# Nanobody mutations at the interface with an AraC family transcriptional regulator

The target is an AraC family transcriptional regulator from Bacteroidota.

Target sequence: MKFKQLLETNFRHQHTVAEYANLLNISSKTLVNHTNDAVLRTPLAIINDRIILEAKRLLLHSSLNVNEIGFQLGFDDASYFVKFFKKQVKRSPTEFRKLVS

Starting nanobody, numbered sequentially along the chain: QVQLQESGGGSVQPGGSLTLSCAASGYTLLLGVTGWFRQAPGKENEGVAAINLFGDDTTYADSVKGRFTISRDNAKDTVYLRMNSLKPEDTAIYYCASGEGIDVNSSRYDYWGQGTQVTVSS

A model of the two together, with the target as the first chain:
């Protein structure tokens, strides 16, 4: 599916449903309906899962600090990245790294 | 290429025990939920147990509660299913599966192993 292909190449810099809808030349509502019909998930959930997957991989497989990881994933504010990660994973990035190292 | 590999299957008599192991290559089980599933002859695939990436939340099918224990060893990147008090109805091919979610009850499983046979007969 074109959404998943665009996500893979853009997820570090494009985090919103509107950005992907624009790349697909469709409305945000159409994108929401499409992903719900195909996989019963919102586009935002799909986008957030891909960002979180990369964050987890960087925490596990690199020595980058949490600020560096946030910036590589397109977050201008590292504290916002920490809040985002904790909301999605239920542990802070630092806690995650300690539990899996 | 992601591969999950089960081990520890075999034949035992009723009341016996087996421990299954699941390891990954090209992937780490630390990224998400790992689950065990089974398929008996002529039956649908059913969930047996799941464990979250932290090891602090688990779920079990009612038919195995109190007999089976799922656990993980993060240093070995391995998930185990310890099966005690085995019954003939536990006979099945057991599959390890993993996905990138955090909820043992609603996770998608994107990667599956080839399966290991467990046979319980007298």
């Amino acid at each position: 599916m074109k959404f998943k292909q665009l996500l893979e190449t853009n997820f570090r810099h494009q985090h919103t449903v509107a950005e992907y809808a624009n790349l697909l030349n469709i409305s945000s509502k159409t994108l929401v309906n499409h992903t719900n019909d195909a996989v019963l998930r919102t586009p935002l959930a799909i986008i957030n899962d891909r960002i979180i997957l990369e964050a987890k991989r960087l925490l596990l497989h690199s020595s980058l600090n949490v600020n560096e990881i946030g910036f590589q994933l397109g977050f201008d504010d590292a504290s916002y990245f920490v809040k985002f990660f904790k909301k999605q994973v239920k542990r802070s990035p630092t806690e995650f790294r300690k539990l899996v190292s | 290429q992601v591969q999950l590999q089960e081990s520890g299957g075999g034949s035992v008599q009723p009341g016996g025990s087996l421990t299954l192991s699941c390891a990954a290559s090209g992937y780490t089980l630390l990224l998400g939920v790992t689950g065990w599933f089974r398929q008996a002859p002529g039956k649908e695939n059913e969930g047996v147990a799941a464990i979250n990436l932290f090891g602090d939340d688990t779920t079990y099918a009612d038919s195995v509660k109190g007999r089976f224990t799922i656990s993980r060893d993060n240093a070995k990147d391995t998930v185990y299913l310890r099966m005690n008090s085995l019954k003939p109805e536990d006979t099945a091919i057991y599959y390890c599966a993993s996905g990138e979610g955090i909820d043992v009850n609603s996770s998608r499983y994107d990667y599956w192993g080839q399966g290991t046979q467990v046979t319980v007969s007298s």

All structures and binding outcomes described here come from computation rather than experiment.

## Trial 1

The starting design, the first template, receives Leu53→Glu + Ser107→Asn. Binder Leu53 in CDR2 rests against target Phe96, while Ser107 in CDR3 has no stable contact. With these mutations, the predicted affinity of the binder for the target rises, and the variant becomes the template.

Glu53 forms a salt bridge with target Lys56, and Asn107 remains unengaged. The new charge pair plausibly outweighs the loss of binder Glu100's backbone hydrogen bond to that lysine and of Ile102's contacts with target Val89 and Lys90, although neither mutation is tested alone.

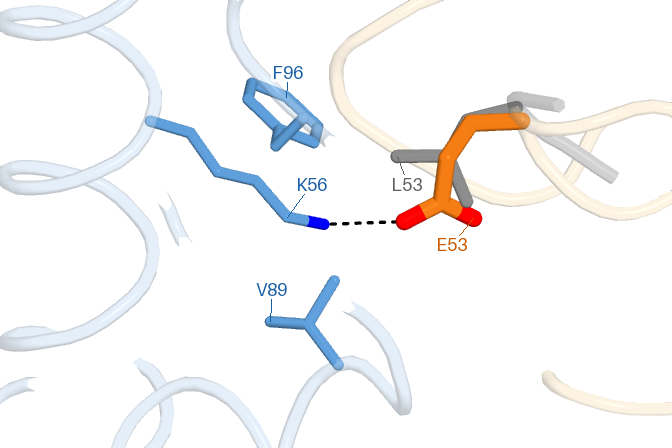
Leu53→Glu near target Lys56, Val89 and Phe96, with the old side chain gray, the new one orange and target residues blue. Here and below, any dashes link polar atoms that lie close in one sampled model; the discussion ignores those that don't recur across predictions.

## Trial 2

The mutations are Phe54→Gln + Arg108→Trp. Phe54 in CDR2 lies against target Val89, Arg91, Phe96 and Leu99, and Arg108 in CDR3 touches target Arg41 despite their like charges. The pair, when placed in the template, shifts predicted binding very unfavorably and is discarded.

No reliable bound structure emerges. Polar glutamine probably replaces the ring poorly on this largely hydrophobic patch, but tryptophan may also contribute.

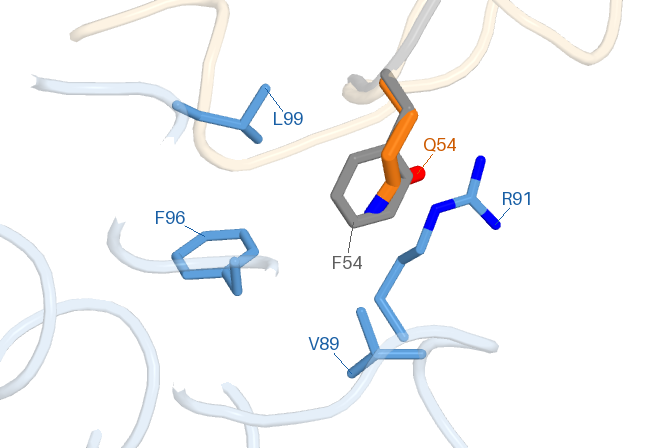
Phe54→Gln laid onto the earlier design's pose, with target Val89, Arg91, Phe96 and Leu99.

## Trial 3

Glu53→Leu + Asn105→Leu replaces the salt-bridge partner of target Lys56 and a CDR3 residue with no lasting contact. For this pair, predicted binding is much lower, and the template is retained.

The variant's placement is uncertain. Leucine cannot pair with the lysine, which is a likely cost, though an effect of Leu105 cannot be excluded.

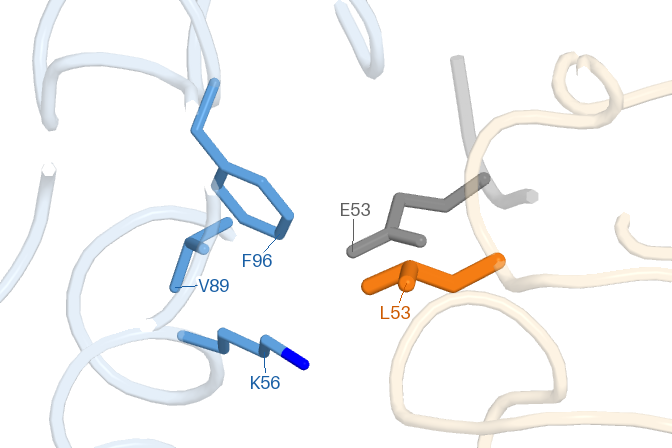
Glu53→Leu with target Lys56, Val89 and Phe96.

## Trial 4

In Leu30→Tyr + Arg108→Glu, the original CDR1 leucine contacts target Leu60, and the arginine lies against target Arg41. With these mutations, predicted affinity falls sharply, so neither is kept.

The model gives no dependable contacts. Glutamate might be expected to relieve repulsion from target Arg41, but any such benefit is either absent or masked by the bulky tyrosine.

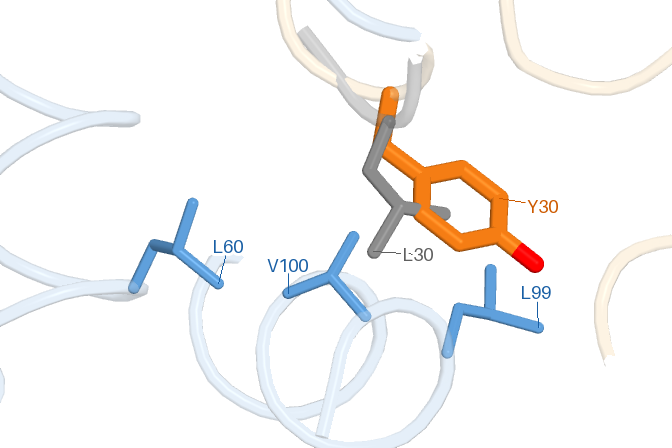
Leu30→Tyr with target Leu60, Leu99 and Val100.

## Trial 5

Thr28→Phe + Leu30→Tyr alters CDR1 beside target Leu60, which Thr28 grazes and Leu30 contacts more fully. The combination shifts predicted binding unfavorably and is set aside.

The binding mode is unresolved. Tyr30 is shared with trial 4, suggesting that a rigid ring fits poorly here, although it has a companion mutation each time.

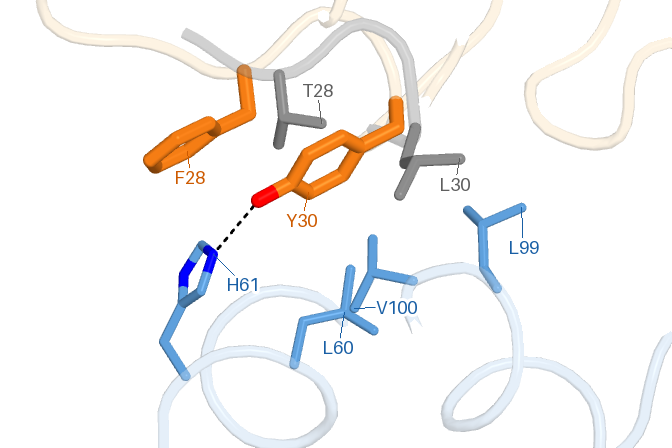
Thr28→Phe + Leu30→Tyr with target Leu60, His61, Leu99 and Val100.

## Trial 6

Phe54→Tyr + Asp56→Val changes the ring on the patch around target Phe96 and the CDR2 aspartate that forms a salt bridge with target Arg91. For this variant, predicted binding is far lower, and the template stands.

No trustworthy complex is obtained. Valine cannot maintain the charge pair, and tyrosine brings a hydroxyl to a mostly nonpolar surface, so either could be responsible.

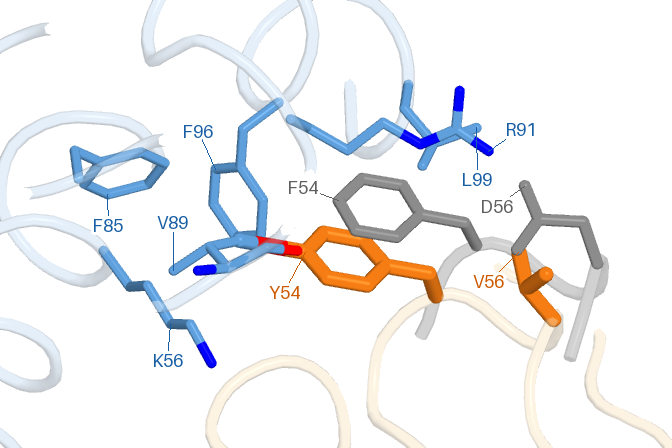
Phe54→Tyr + Asp56→Val with target Lys56, Phe85, Val89, Arg91, Phe96 and Leu99.

## Trial 7

The next pair is Leu31→Gln + Glu100→Asp. Leu31 in CDR1 nestles against target Leu53, Lys56, Arg57 and Leu60, and its backbone hydrogen-bonds to that lysine. Glu100 in CDR3 only brushes target Asp49. With these mutations, predicted affinity drops steeply, and both are rejected.

The new contacts cannot be assigned. Leu31 is the more extensively engaged residue, so losing its hydrophobic side chain is the likelier cause.

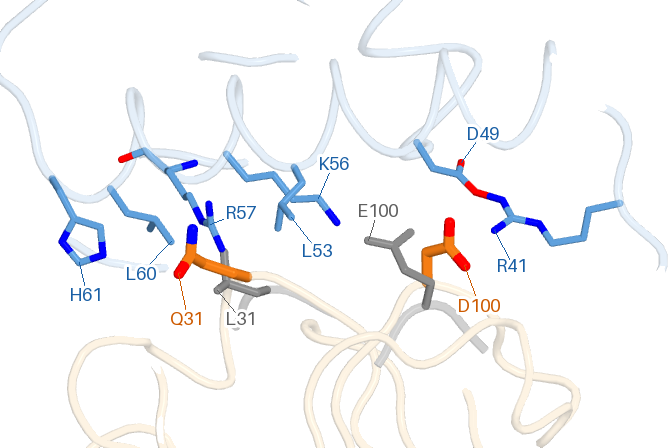
Leu31→Gln + Glu100→Asp with target Arg41, Asp49, Leu53, Lys56, Arg57, Leu60 and His61.

## Trial 8

Gly32→Ile + Phe54→Tyr replaces a CDR1 glycine in marginal contact with target Lys56 and the ring adjoining target Phe96. Placed in the template, the pair shifts predicted binding strongly for the worse and is dropped.

The variant is not docked convincingly. A branched side chain in place of glycine could crowd the lysine or distort the loop, and the tyrosine hydroxyl remains suspect.

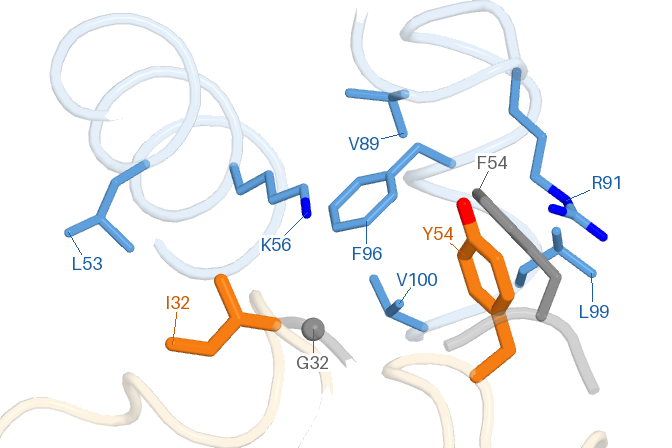
Gly32→Ile + Phe54→Tyr with target Leu53, Lys56, Val89, Arg91, Phe96, Leu99 and Val100.

## Trial 9

Asp56→Arg + Glu100→Arg reverses the charges of the binder residues that pair with target Arg91 and skim target Asp49, respectively. For this pair, predicted binding is much lower, leaving the template unchanged.

No well-defined arrangement results. The added positive charges would probably be repelled by target Arg91 and Lys56.

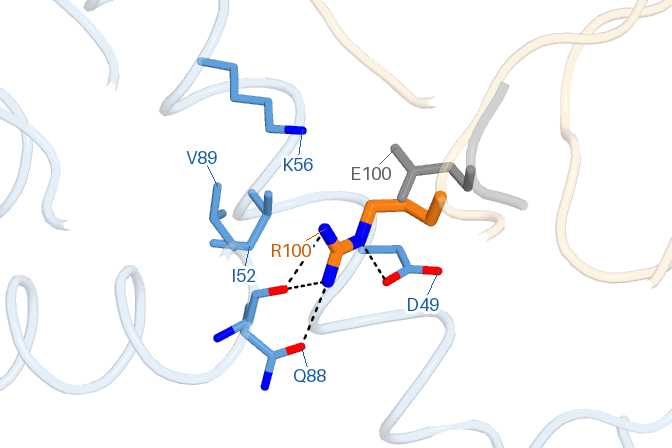
Glu100→Arg with target Asp49, Ile52, Lys56, Gln88 and Val89.

## Trial 10

Phe54→Ala + Asp56→Lys replaces the ring that covers target Val89, Arg91, Phe96 and Leu99, along with that arginine's acidic partner. With these mutations, predicted affinity falls, and they are not carried forward.

The binder's position is again in doubt. Alanine would leave the patch largely uncovered, and lysine would turn an attraction into a repulsion.

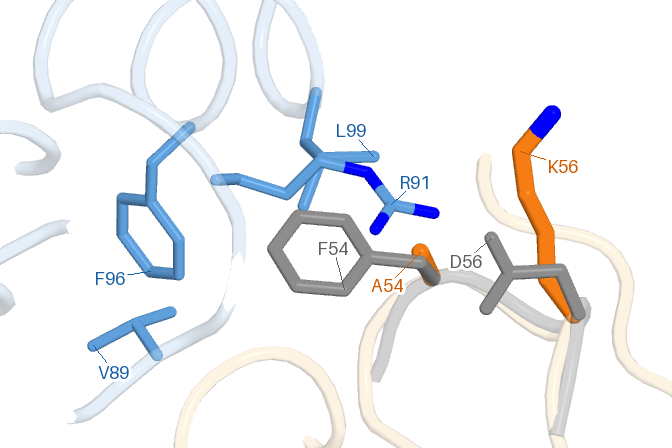
Phe54→Ala + Asp56→Lys laid onto the earlier design's pose, with target Val89, Arg91, Phe96 and Leu99.

## Trial 11

In Leu30→Arg + Glu53→Gln, the outgoing leucine contacts target Leu60 and the glutamate pairs with target Lys56. The combination shifts predicted binding favorably and becomes the template.

Arg30 hydrogen-bonds to the backbone of target Val100, near the C-terminus, while Gln53 only lightly contacts target Lys56, Val89, Phe96 and Val100. Binder Thr28 settles against target Leu60, and Asn107 gains contact with target Arg41 and a hydrogen bond to the backbone of target Leu40. Phe54 loses touch with target Val89. The new interactions apparently compensate, so the salt bridge from binder position 53 is dispensable in this setting.

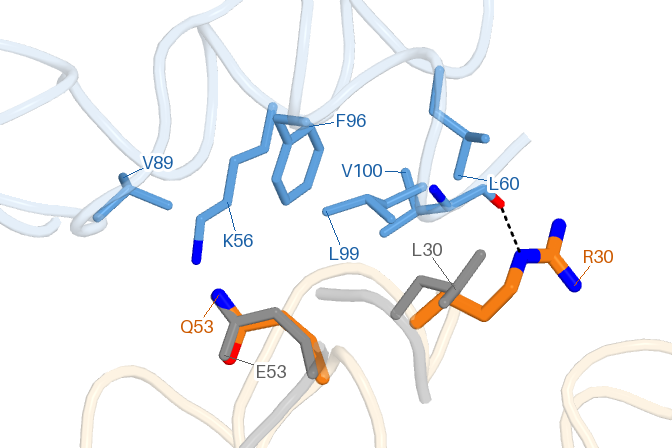
Leu30→Arg + Glu53→Gln with target Lys56, Leu60, Val89, Phe96, Leu99 and Val100.

## Trial 12

Thr28→Ser removes a methyl group from a CDR1 residue resting on target Leu60. For this single mutation, predicted binding is higher, and it joins the template.

Ser28 makes only glancing contact with target Leu60 and His61. Binder Arg30 loses its hydrogen bond to target Val100, and Asn107 loses its contact with target Arg41 and a hydrogen bond to the backbone of target Val39. The improvement belongs to this mutation, but the contacts do not explain it.

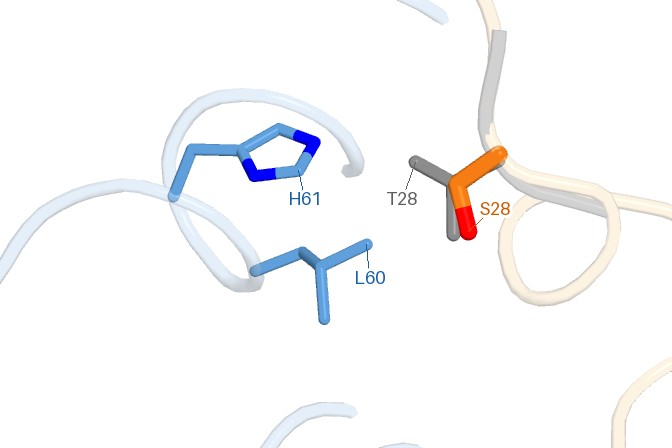
Thr28→Ser with target Leu60 and His61.

## Trial 13

The mutations are Phe54→Leu + Asn107→Ser. Phe54 now lies against target Arg91, Phe96, Leu99 and Val100, and Asn107 hydrogen-bonds to the backbone of target Leu40. With this pair, predicted affinity falls markedly, and the template is kept.

No credible pose is found. Leucine is hydrophobic but lacks the ring's broad face, and serine may be too short to reach the target backbone. Their effects cannot be separated.

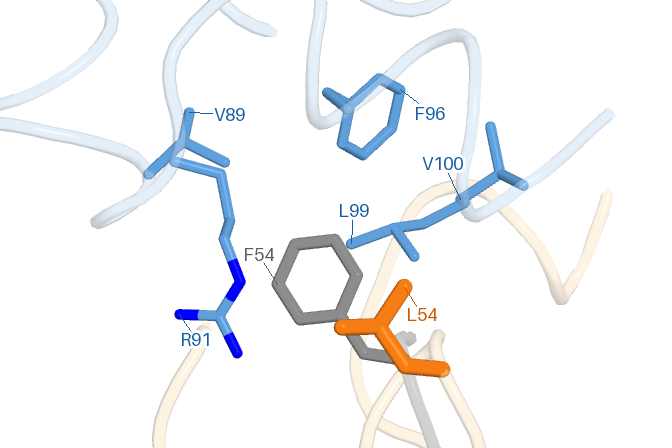
Phe54→Leu with target Val89, Arg91, Phe96, Leu99 and Val100.

## Trial 14

Gln53→Glu + Glu100→Gln moves a negative charge from CDR3 to CDR2. Gln53 loosely borders target Lys56, Val89, Phe96 and Val100, while Glu100 now touches target Asp49 and forms a salt bridge with target Lys56. The exchange shifts predicted binding favorably and is adopted as the template.

Glu53 takes over the salt bridge and contacts target Val100. Gln100 stays against target Asp49 and hydrogen-bonds to target Lys56, and binder Phe54 regains target Val89. The lysine thus keeps an acidic partner while a like charge is removed from beside the aspartate, a plausible source of the gain.

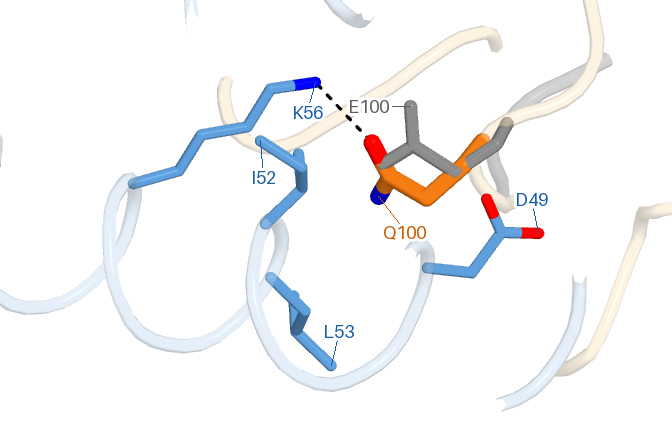
Glu100→Gln with target Asp49, Ile52, Leu53 and Lys56.

## Trial 15

Gly26→Val + Tyr27→Trp enlarges peripheral CDR1 residues. Gly26 has no persistent contact, and Tyr27 grazes target Leu53. For this variant, predicted binding is lower, so the template is unchanged.

Val26 stays unengaged, and Trp27 brushes target Arg57. Binder Asn107 gains contact with target Val39, and Asp110 forms a salt bridge with target Lys4. These additions do not account for the decline, which may reflect strain in the loop.

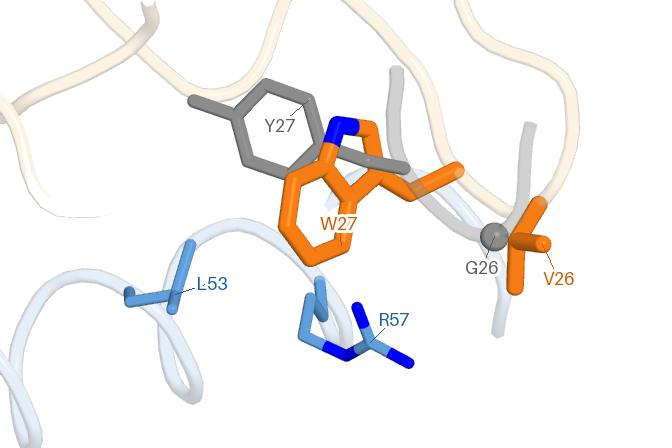
Gly26→Val + Tyr27→Trp with target Leu53 and Arg57.

## Trial 16

Gly26→Phe + Glu53→Tyr replaces the unengaged glycine and the glutamate that pairs with target Lys56 and touches target Val100. With these mutations, predicted affinity falls steeply, and both are discarded.

Phe26 just reaches target Arg57. Tyr53 lies against target Val89, Phe96 and Val100 and hydrogen-bonds to the Val89 backbone. However, the salt bridge disappears, as does the nonpolar contact of binder Arg30 with target Val100 and of Phe54 with target Val89. The ring may displace its neighbors while offering the lysine no polar partner, and replacing Gly26 could add to the cost.

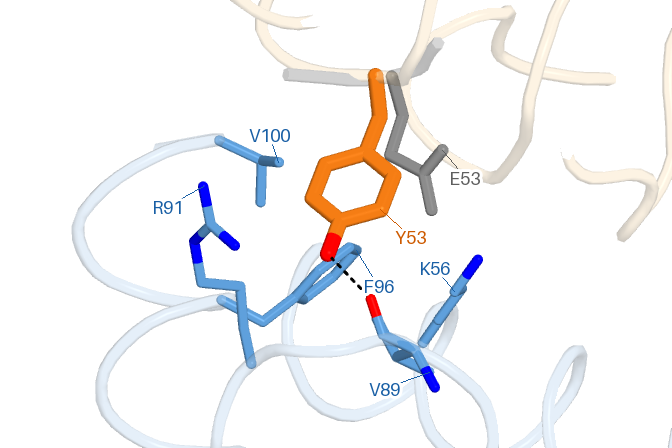
Glu53→Tyr with target Lys56, Val89, Arg91, Phe96 and Val100.

## Trial 17

In Ser28→Ala + Arg30→Lys, the serine skims target Leu60 and His61. The arginine lies along target Leu60 and Val100 and, in this template, again hydrogen-bonds to the Val100 backbone. The pair shifts predicted binding unfavorably and is not retained.

Ala28 grazes only target Leu60. Lys30 preserves the nonpolar contacts but not the hydrogen bond, suggesting that charge alone does not replace arginine's longer reach and guanidinium group. Loss of the serine hydroxyl may also matter.

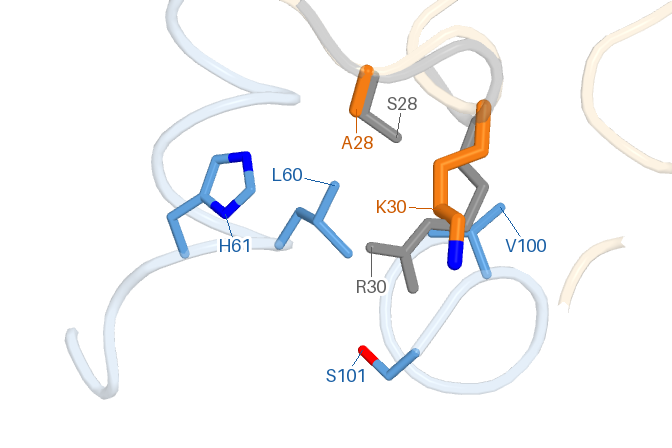
Ser28→Ala + Arg30→Lys with target Leu60, His61, Val100 and Ser101.

## Trial 18

Ser28→Thr + Glu53→Leu restores the starting residues at these positions. Ser28 lightly touches target Leu60 and His61, while Glu53 engages target Lys56 and Val100. For this reversion, predicted binding is far lower, and the template stands.

Thr28 keeps the same faint contacts, and binder Leu53 returns to target Phe96 without a salt bridge. Binder Leu31 loses target Leu53 and Leu60, and Arg30 no longer rests on target Val100. Gln100 gains backbone-mediated hydrogen bonds with target Asp49 and Lys56, which apparently do not compensate. Both reversions probably contribute, consistent with trials 3 and 12.

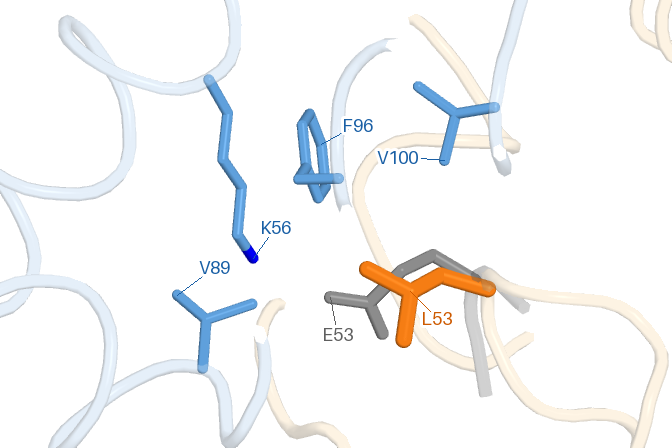
Glu53→Leu with target Lys56, Val89, Phe96 and Val100.

## Trial 19

The mutations are Arg30→Leu + Phe54→Tyr. Arg30 contacts target Leu60 and Val100 and hydrogen-bonds to the latter's backbone, while Phe54 spans target Val89, Arg91, Phe96, Leu99 and Val100. With this pair, predicted affinity falls, and neither mutation is kept.

Leu30 retains the nonpolar contacts but cannot form the side-chain hydrogen bond. Tyr54 covers the same patch except for target Val89. Either loss could explain the decline.

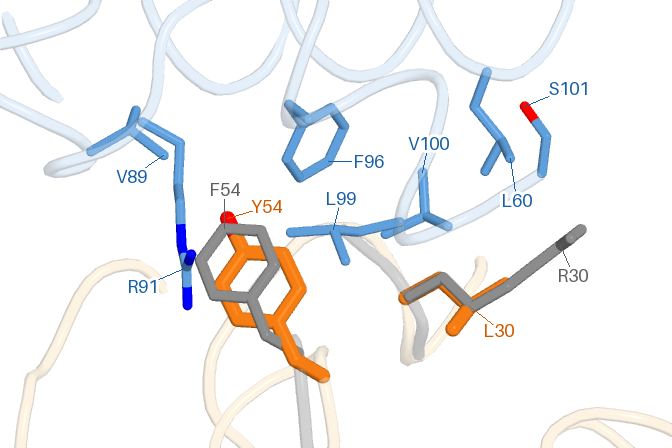
Arg30→Leu + Phe54→Tyr with target Leu60, Val89, Arg91, Phe96, Leu99, Val100 and Ser101.

## Final design and target preferences

The best design is the template from trial 14, carrying Thr28→Ser + Leu30→Arg + Leu53→Glu + Glu100→Gln + Ser107→Asn. Its predicted binding is far better than that of the starting design, and its interface is modelled with moderate confidence.

Final sequence: QVQLQESGGGSVQPGGSLTLSCAASGYSLRLGVTGWFRQAPGKENEGVAAINEFGDDTTYADSVKGRFTISRDNAKDTVYLRMNSLKPEDTAIYYCASGQGIDVNSNRYDYWGQGTQVTVSS

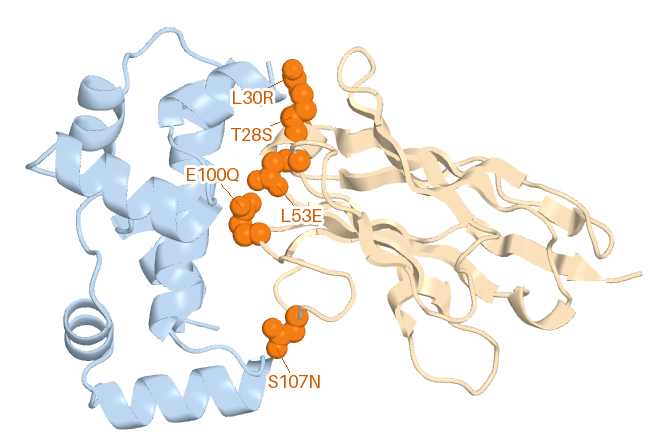
The final complex, with the target pale blue, the binder pale orange and side chains that differ from the start shown as orange spheres.

The predictions favor hydrophobic anchors flanked by well-matched polar groups, although only Ser28 is supported by an isolated mutation. Binder Phe54 covers target Val89, Arg91, Phe96, Leu99 and Val100, while Leu31 sits against target Leu53, Lys56, Arg57 and Leu60. Binder Tyr111, never varied, also contacts target Leu53.

Around these anchors, the predictions favor an acid at binder position 56 for target Arg91. Target Lys56 is best served by Glu53 together with neutral Gln100, which avoids a like charge beside target Asp49. Glutamine is also tolerated at binder position 53. In CDR1, serine is preferred at 28, and arginine at 30 offers both nonpolar contact and a hydrogen bond to the target backbone. In CDR3, Asn107 reaches the backbone of target Leu40, while Arg108 and Asp110 form salt bridges with target Asp49 and Arg41, respectively, despite nearby like charges.

The predictions argue against replacing binder Phe54 or Leu31, removing the acid at 56, or installing leucine or tyrosine at 53. Variants with added bulk at binder positions 26, 27, 28 or 32, tyrosine at 30, or a replacement for Arg108 are also disfavored, though always alongside another mutation.